Changing a nanobody against an EthD domain-containing protein

Our target was an EthD domain-containing protein from Actinomycetes, possibly one domain of it: MYRIVVNYHHPEDPQAFLEYYRTTHAPLAKNLSGLSNYTWGVAESLDGSQPPYFVSAVLDWPSKEAALADLGSAEGQAASADMANFAQAGASMYALDLETVV

The starting nanobody, numbered sequentially along its chain, was: EVQLVESGGGVVQPGRSLRLSCAASGFTISEYWTHWVRQAPGKGLEWIGNIDYDGDTNYNPSLKSLVTISRDDSTNTLYLQMNSLRAEDTAIYYCARWTIFTSPDYPIEFYWGKGTLVTVSS

A model of the two together, with the target as the first chain:
């Protein structure tokens, strides 16, 4: 199982970000045909402080090869380009080759 | 300093063709993913397509039959050929450099040109 985490930085207008993400970006990014799972949420620090990111998105594929194929595809490039419409504060991402415990 | 400068925009009649240029400086264009993006009046940004460091192109499926992206490595220049232009193709056209193949130490960074206006009008 291969996971990519996308961490979106805090935007100038959080409500506009969430509206666009929910109604436009997530439906567009869902078109990555190799996805096993795709979830996102507003970040929260367990101590009540401001978290380092505003939203994290978590995307899962069966393999690294499937993930790279989707990211390099026209659908993946269109999804990355769409970030310019809502993620002006930037984003960072990293990947994991998951080990399953349960 | 990374710079991208678009040119070739202007007023054109419907049905005509137009080629836009993007002069890159501060980096070698063949070593990066570069993109064309447009923004129609009152609309969000629409991705047109890209070319990767191997010269492979990807296009927005809705525009694929109308556009061609190419690159001249000797002049460090990216091109957008547009055919059969329509009034809805009126937009500011931007070239850009970004990649999603990043790490926590190298976040996604967008480098934009200033844009060139294309107006399709009779």
């Amino acid at each position: 199982m291969y996971r990519i985490v996308v961490n979106y930085h805090h935007p100038e207008d959080p409500q506009a970000f969430l509206e666009y993400y929910r109604t436009t970006h997530a439906p567009l990014a869902k078109n990555l045909s190799g996805l096993s799972n795709y979830t996102w949420g507003v970040a929260e620090s367990l101590d009540g402080s401001q978290p380092p990111y505003f939203v994290s998105a978590v995307l899962d594929w069966p393999s690294k090869e499937a993930a790279l194929a989707d990211l390099g595809s026209a659908e993946g490039q269109a999804a990355s380009a769409d970030m310019a419409n809502f993620a002006q504060a930037g984003a960072s991402m990293y990947a994991l080759d998951l080990e399953t415990v349960v | 300093e990374v710079q991208l400068v678009e040119s070739g925009g202007g007023v054109v009649q419907p049905g005509r063709s137009l080629r836009l240029s993007c002069a890159a400086s501060g980096f070698t264009i063949s070593e990066y993913w570069t993109h064309w993006v447009r923004q129609a009046p009152g609309k969000g940004l629409e991705w047109i397509g890209n070319i990767d460091y191997d010269g492979d192109t990807n296009y927005n499926p809705s525009l694929k039959s109308l556009v061609t992206i190419s690159r001249d490595d000797s002049t460090n220049t990216l091109y957008l050929q547009m055919n059969s232009l329509r009034a809805e193709d009126t937009a500011i056209y931007y070239c850009a450099r970004w990649t999603i193949f990043t790490s926590p130490d190298y976040p996604i960074e967008f480098y934009w040109g200033k844009g060139t206006l294309v107006t399709v009008s009779s």

All the structures and binding outcomes here were predicted by computation, and none was measured.

We began with H35->L + I108->L, and that binder was predicted to fall far short of its parent, the starting design. In the parent, H35 grazed target Q77, while I108 rested against target M83 and made a backbone hydrogen bond with target A91. The variant could not be placed reliably, so we could not tell which leucine was responsible.

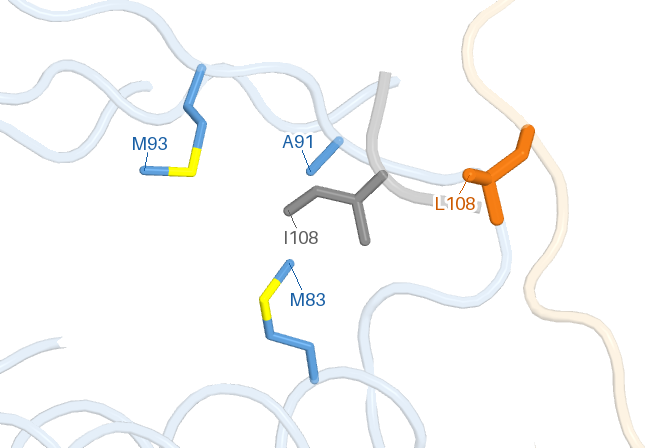
I108->L is overlaid on the parent's pose near target M83, A91 and M93, with the old side chain gray, the new one orange and the target blue. Dashes in these pictures mark polar contacts in a single prediction; the discussion ignores those that don't recur across predictions.

When it came to I100->A + S103->R, predicted binding got much worse. In the binder's CDR3 loop, I100 had leaned on target L71 and S80, and S103 had brushed target M93. No dependable pose emerged. Alanine may have given up useful hydrophobic contact, or arginine may have crowded the interface.

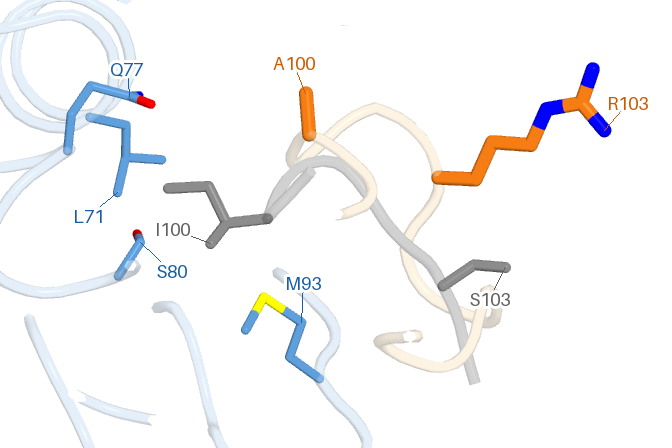
I100->A + S103->R is shown with target L71, Q77, S80 and M93.

With T99->D + Y106->G applied, predicted binding went up, and this became the parent. Position 99 had no lasting target contact before or after, but G106 made a backbone hydrogen bond with target M93 that the tyrosine had lacked. The binder's F101 also gained contact with target G72, and I108 with target A91 and M93. Together, the changes perhaps let the loop settle more snugly.

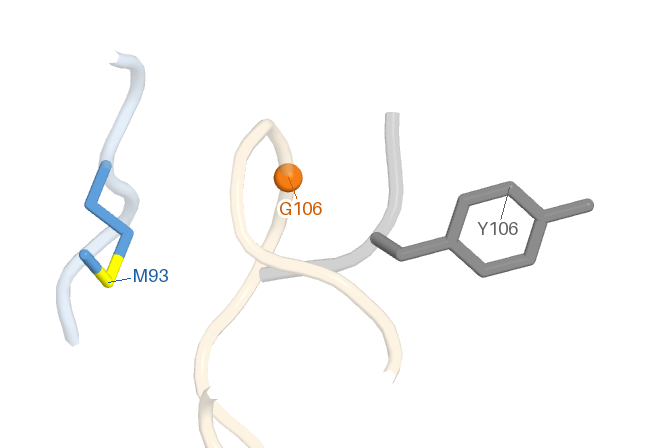
Y106->G is shown beside target M93.

For predicted binding, W98->F + P104->E was very harmful. The binder's W98 had hydrogen-bonded to target S80 and lain against target A81, while P104 skimmed target M93 and Y94. Phenylalanine cannot make that bond, and glutamate trades a rigid ring for a charge, but without a trustworthy pose the cause stayed open.

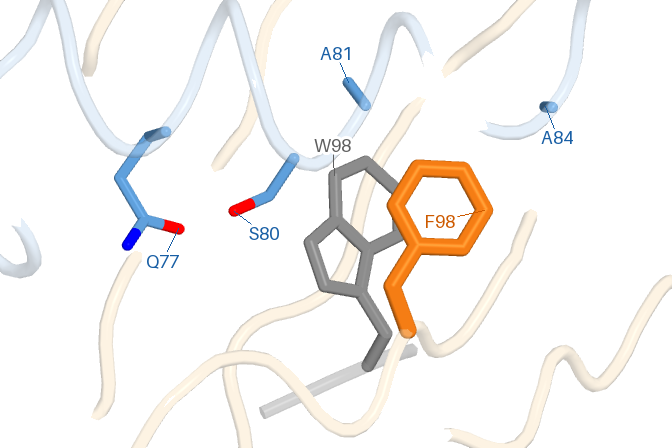
W98->F is shown with target Q77, S80, A81 and A84.

The binder with W98->R + E109->R was predicted to underperform the parent badly, and its placement was uncertain. E109 had made no stable target contact. Swapping the ring over target S80 and A81 for a flexible, charged chain was a plausible cause, though the charge reversal at 109 could also have mattered.

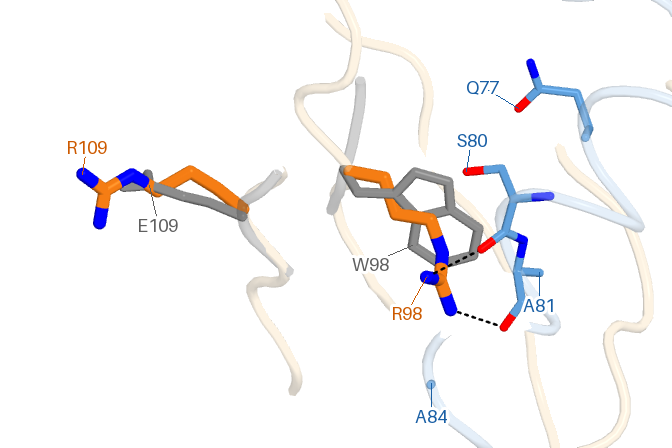
W98->R + E109->R is shown with target Q77, S80, A81 and A84.

Now, with Y59->F + G106->T, predicted binding stayed about where it was, and the parent was kept. Either ring at 59, in CDR2, only grazed target A74. T106 lost the backbone bond to target M93, and I108 stopped packing against target A91, but P104 gained contact with target Y94, perhaps in compensation.

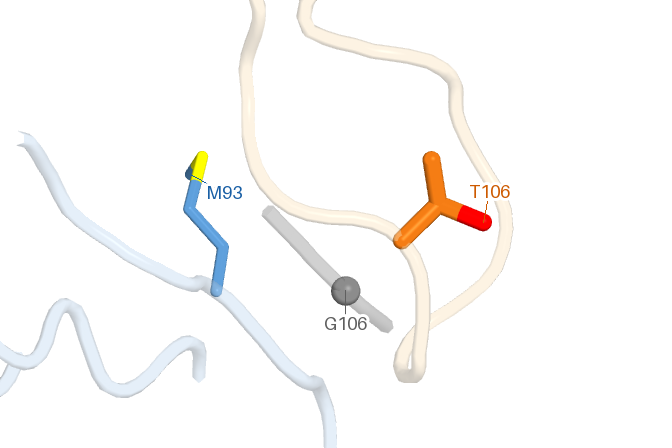
G106->T is shown beside target M93.

When W98->F + P107->E was applied, modelled binding rose, giving a new parent. F98 gave up the hydrogen bond but still covered target S80 and A81. Where P107 had hardly reached target A91 and S92, E107 lay against that serine and hydrogen-bonded to target H9, a natural partner for a carboxylate. Phenylalanine was thus tolerable here, which cast suspicion on P104->E in the earlier pairing.

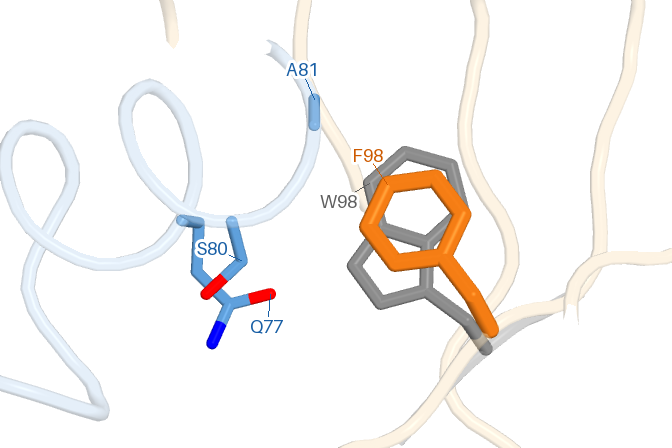
W98->F is shown with target Q77, S80 and A81.

For computed binding, N58->D + F98->I did great harm. In CDR2, N58 had hydrogen-bonded to the backbone of target G72; aspartate, whose side chain cannot donate such a bond, kept only the contact with target A74. I98 held on to target A81 but not S80. The losses spread, as I100 left target L71 and M93, and F101 left target L68.

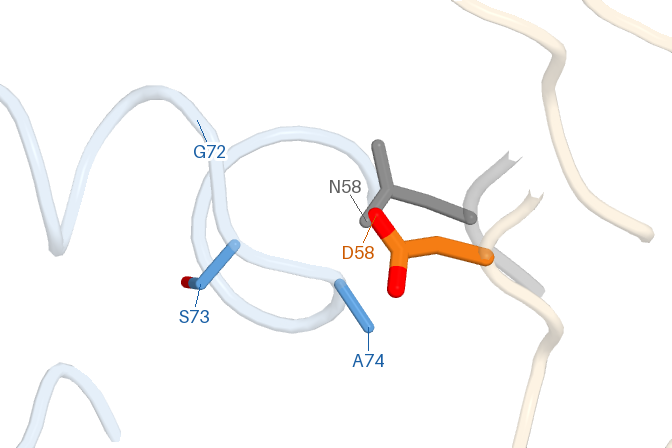
N58->D is shown with target G72, S73 and A74.

The binder with Y53->D + I108->A was expected to bind less well than the parent. Neither residue at 53 engaged the target steadily. A108 kept the backbone bond to target A91 but lost isoleucine's packing against target M83, A91 and M93, suggesting that this greasy patch needed more than a methyl group. H35 gained contact with target Q77, while I100 lost target L71 and F101 lost target L68.

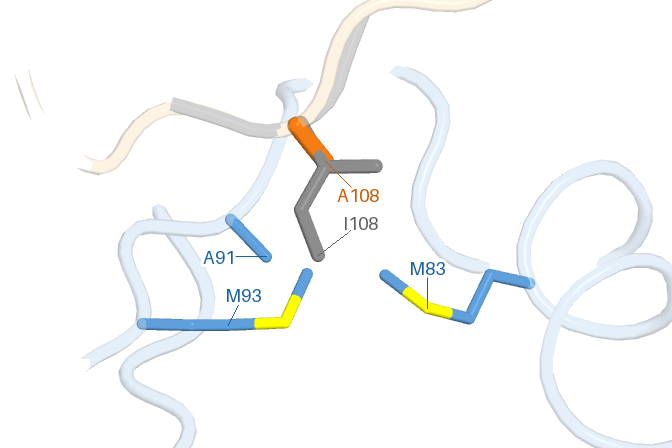
I108->A is shown with target M83, A91 and M93.

As for Y59->F + F98->D, predicted binding got far worse, with no credible pose. Y59 had only skimmed target A74, and its change had already appeared in a neutral round. The likelier culprit was aspartate at 98, which put a charge where a ring had covered target S80 and A81.

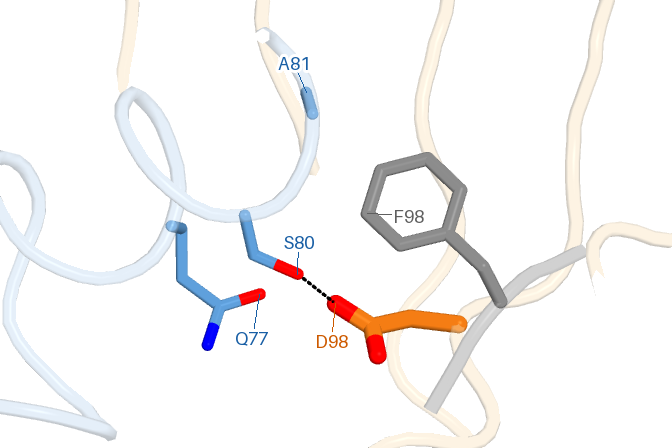
F98->D is shown with target Q77, S80 and A81.

Once N50->D + I100->L was applied, predicted binding went down. D50, in CDR2, still touched target Q77 but lost asparagine's hydrogen bond to it. I100 had nestled against target L71 and M93, whereas leucine, branched differently, scarcely reached target S80 and M93. F101 traded target L68 for M93. Either change could have explained the decline.

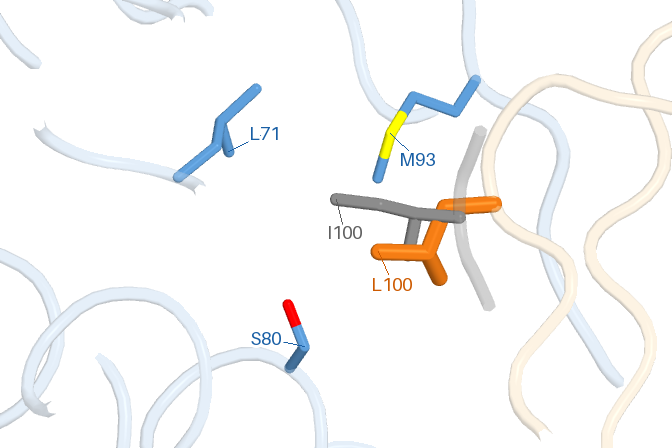
I100->L is shown with target L71, S80 and M93.

For modelled binding, N58->D + E107->Y was very damaging, and the variant could not be positioned with confidence. Both original side chains had made hydrogen bonds, N58 to target G72 and E107 to target H9. Aspartate at 58 had now featured in two large losses, though never alone.

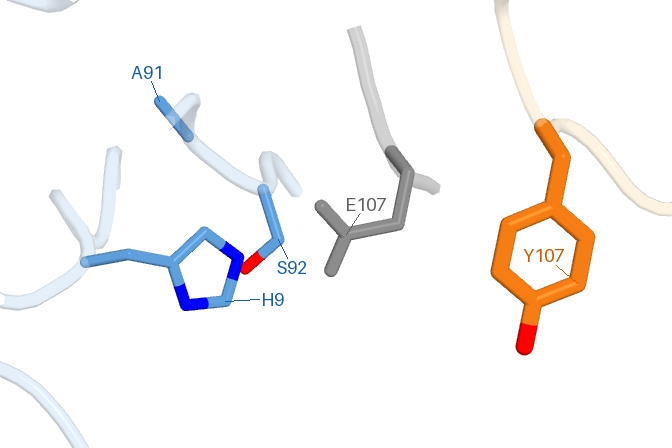
E107->Y is overlaid on the parent's pose near target H9, A91 and S92.

The binder with S103->D + G106->Y underperformed the parent in the predictions. Position 103 had no persistent target contact either way, and Y106 kept the backbone bond to target M93, so that bond did not require glycine. The contacts did not explain this loss.

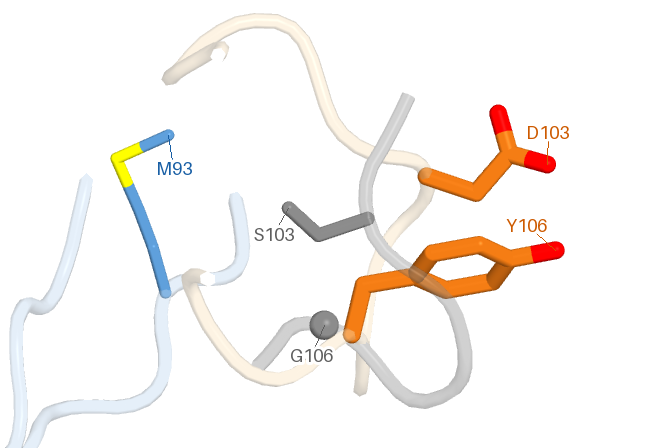
S103->D + G106->Y is shown with target M93.

When it came to I29->L + F98->W, predicted binding got better, and both changes were carried forward. Tryptophan covered target S80 and A81 as phenylalanine had, and restored the hydrogen bond to that serine, although I108 lost its packing against target A91. Position 29, in CDR1, made no steady contact in either form, so tryptophan's ring NH was the likelier, though unproven, source of the gain.

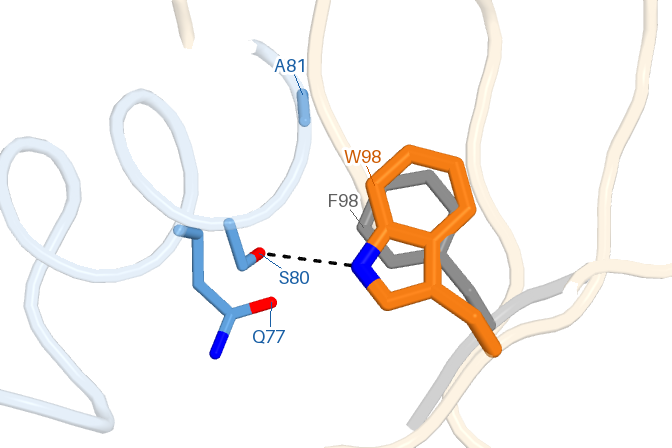
F98->W is shown with target Q77, S80 and A81.

With W33->Q + W98->S applied, computed binding dropped sharply, leaving no reliable pose. W33, in CDR1, had rested on target Q77, along the same helical stretch that W98 covered. Smaller polar side chains probably could not replace those broad surfaces.

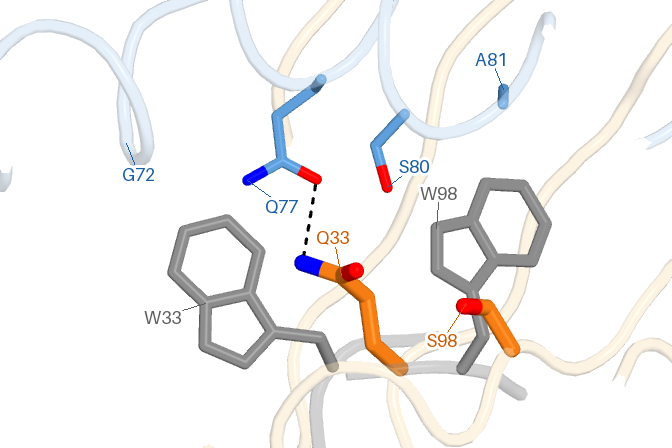
W33->Q + W98->S is shown with target G72, Q77, S80 and A81.

For predicted binding, E107->D + I108->F was harmful. Aspartate, a carbon shorter, lost the hydrogen bond to target H9 and merely brushed target H9, A91 and S92. F108 kept isoleucine's contacts with target M83, M93 and A91, and F110 gained target A84. The visible loss was at 107, but extra bulk at 108 may have contributed.

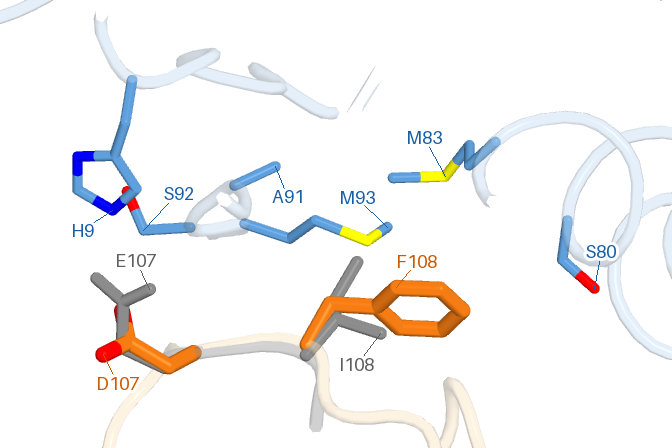
E107->D + I108->F is shown with target H9, S80, M83, A91, S92 and M93.

The binder with Y59->I + I108->W was predicted to trail the parent by a wide margin. Position 59 still grazed target A74, and W108 retained the packing against target M83 and M93 and the backbone bond to target A91. N50 lost its packing against target Q77, which hardly explained so large a drop. Tryptophan may have been too bulky to sit comfortably.

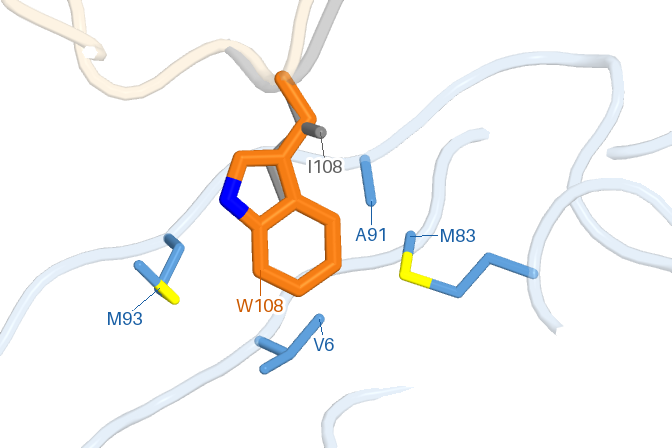
I108->W is shown with target V6, M83, A91 and M93.

Now, with G106->S + E107->D, predicted binding got worse. S106 lost the backbone bond to target M93 and only skimmed target S92. This time D107 did hydrogen-bond to target H9, packing against target H9 and A91 in place of S92. Perhaps the loop shifted to let the shorter acid reach, but the two effects could not be separated.

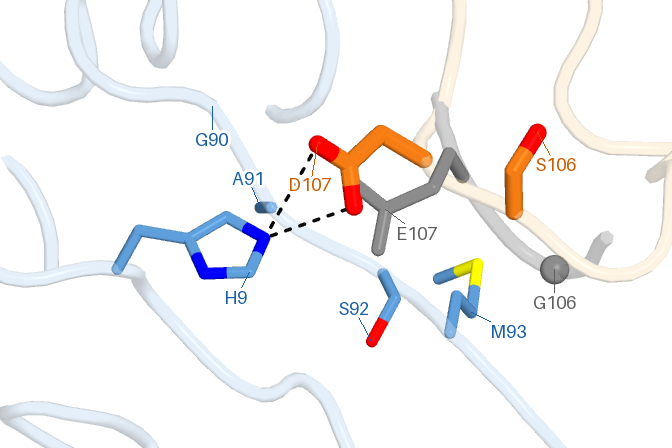
G106->S + E107->D is shown with target H9, G90, A91, S92 and M93.

The best design overall carried I29->L + T99->D + Y106->G + P107->E, with W98 restored, and was predicted to bind far better than the start, through a confidently modelled interface: EVQLVESGGGVVQPGRSLRLSCAASGFTLSEYWTHWVRQAPGKGLEWIGNIDYDGDTNYNPSLKSLVTISRDDSTNTLYLQMNSLRAEDTAIYYCARWDIFTSPDGEIEFYWGKGTLVTVSS

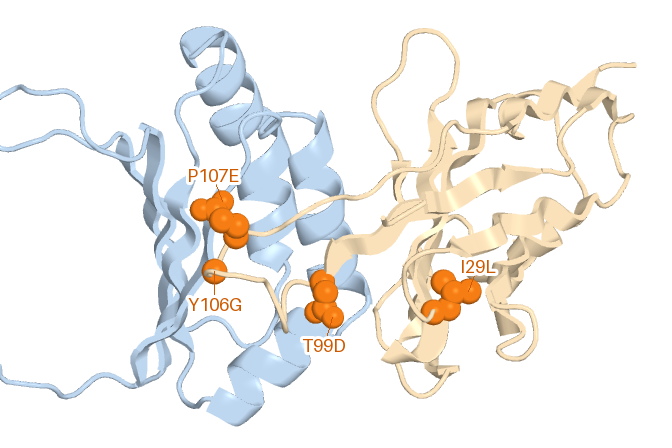
The final complex is shown with the target pale blue, the binder pale orange and the side chains that differ from the start as orange spheres.

So what did this target want from a binder? The predictions favored aromatic cover for its helical surface, with binder W33 and W47 on target Q77, W98 on target S80 and A81, and framework W112 joining L45 on target A84. Phenylalanine could serve at 98, but every variant with a nonaromatic residue there fared much worse. They also favored hydrophobic I100 and F101 around target L71, and the neutral amides N50 and N58 bonding to target Q77 and G72.

Along the target's strand from A91 to M93, the predictions favored backbone pairing through binder positions 106 and 108. That went with glycine at 106, though threonine was tolerated, glutamate at 107 reaching target H9, and a medium-sized isoleucine at 108 against target M83 and M93. Since the changes always came in pairs, the cautions remained inferences: avoid losing the ring at 98, putting aspartate at 50 or 58, shortening the acid at 107, or reshaping the isoleucines at 100 and 108.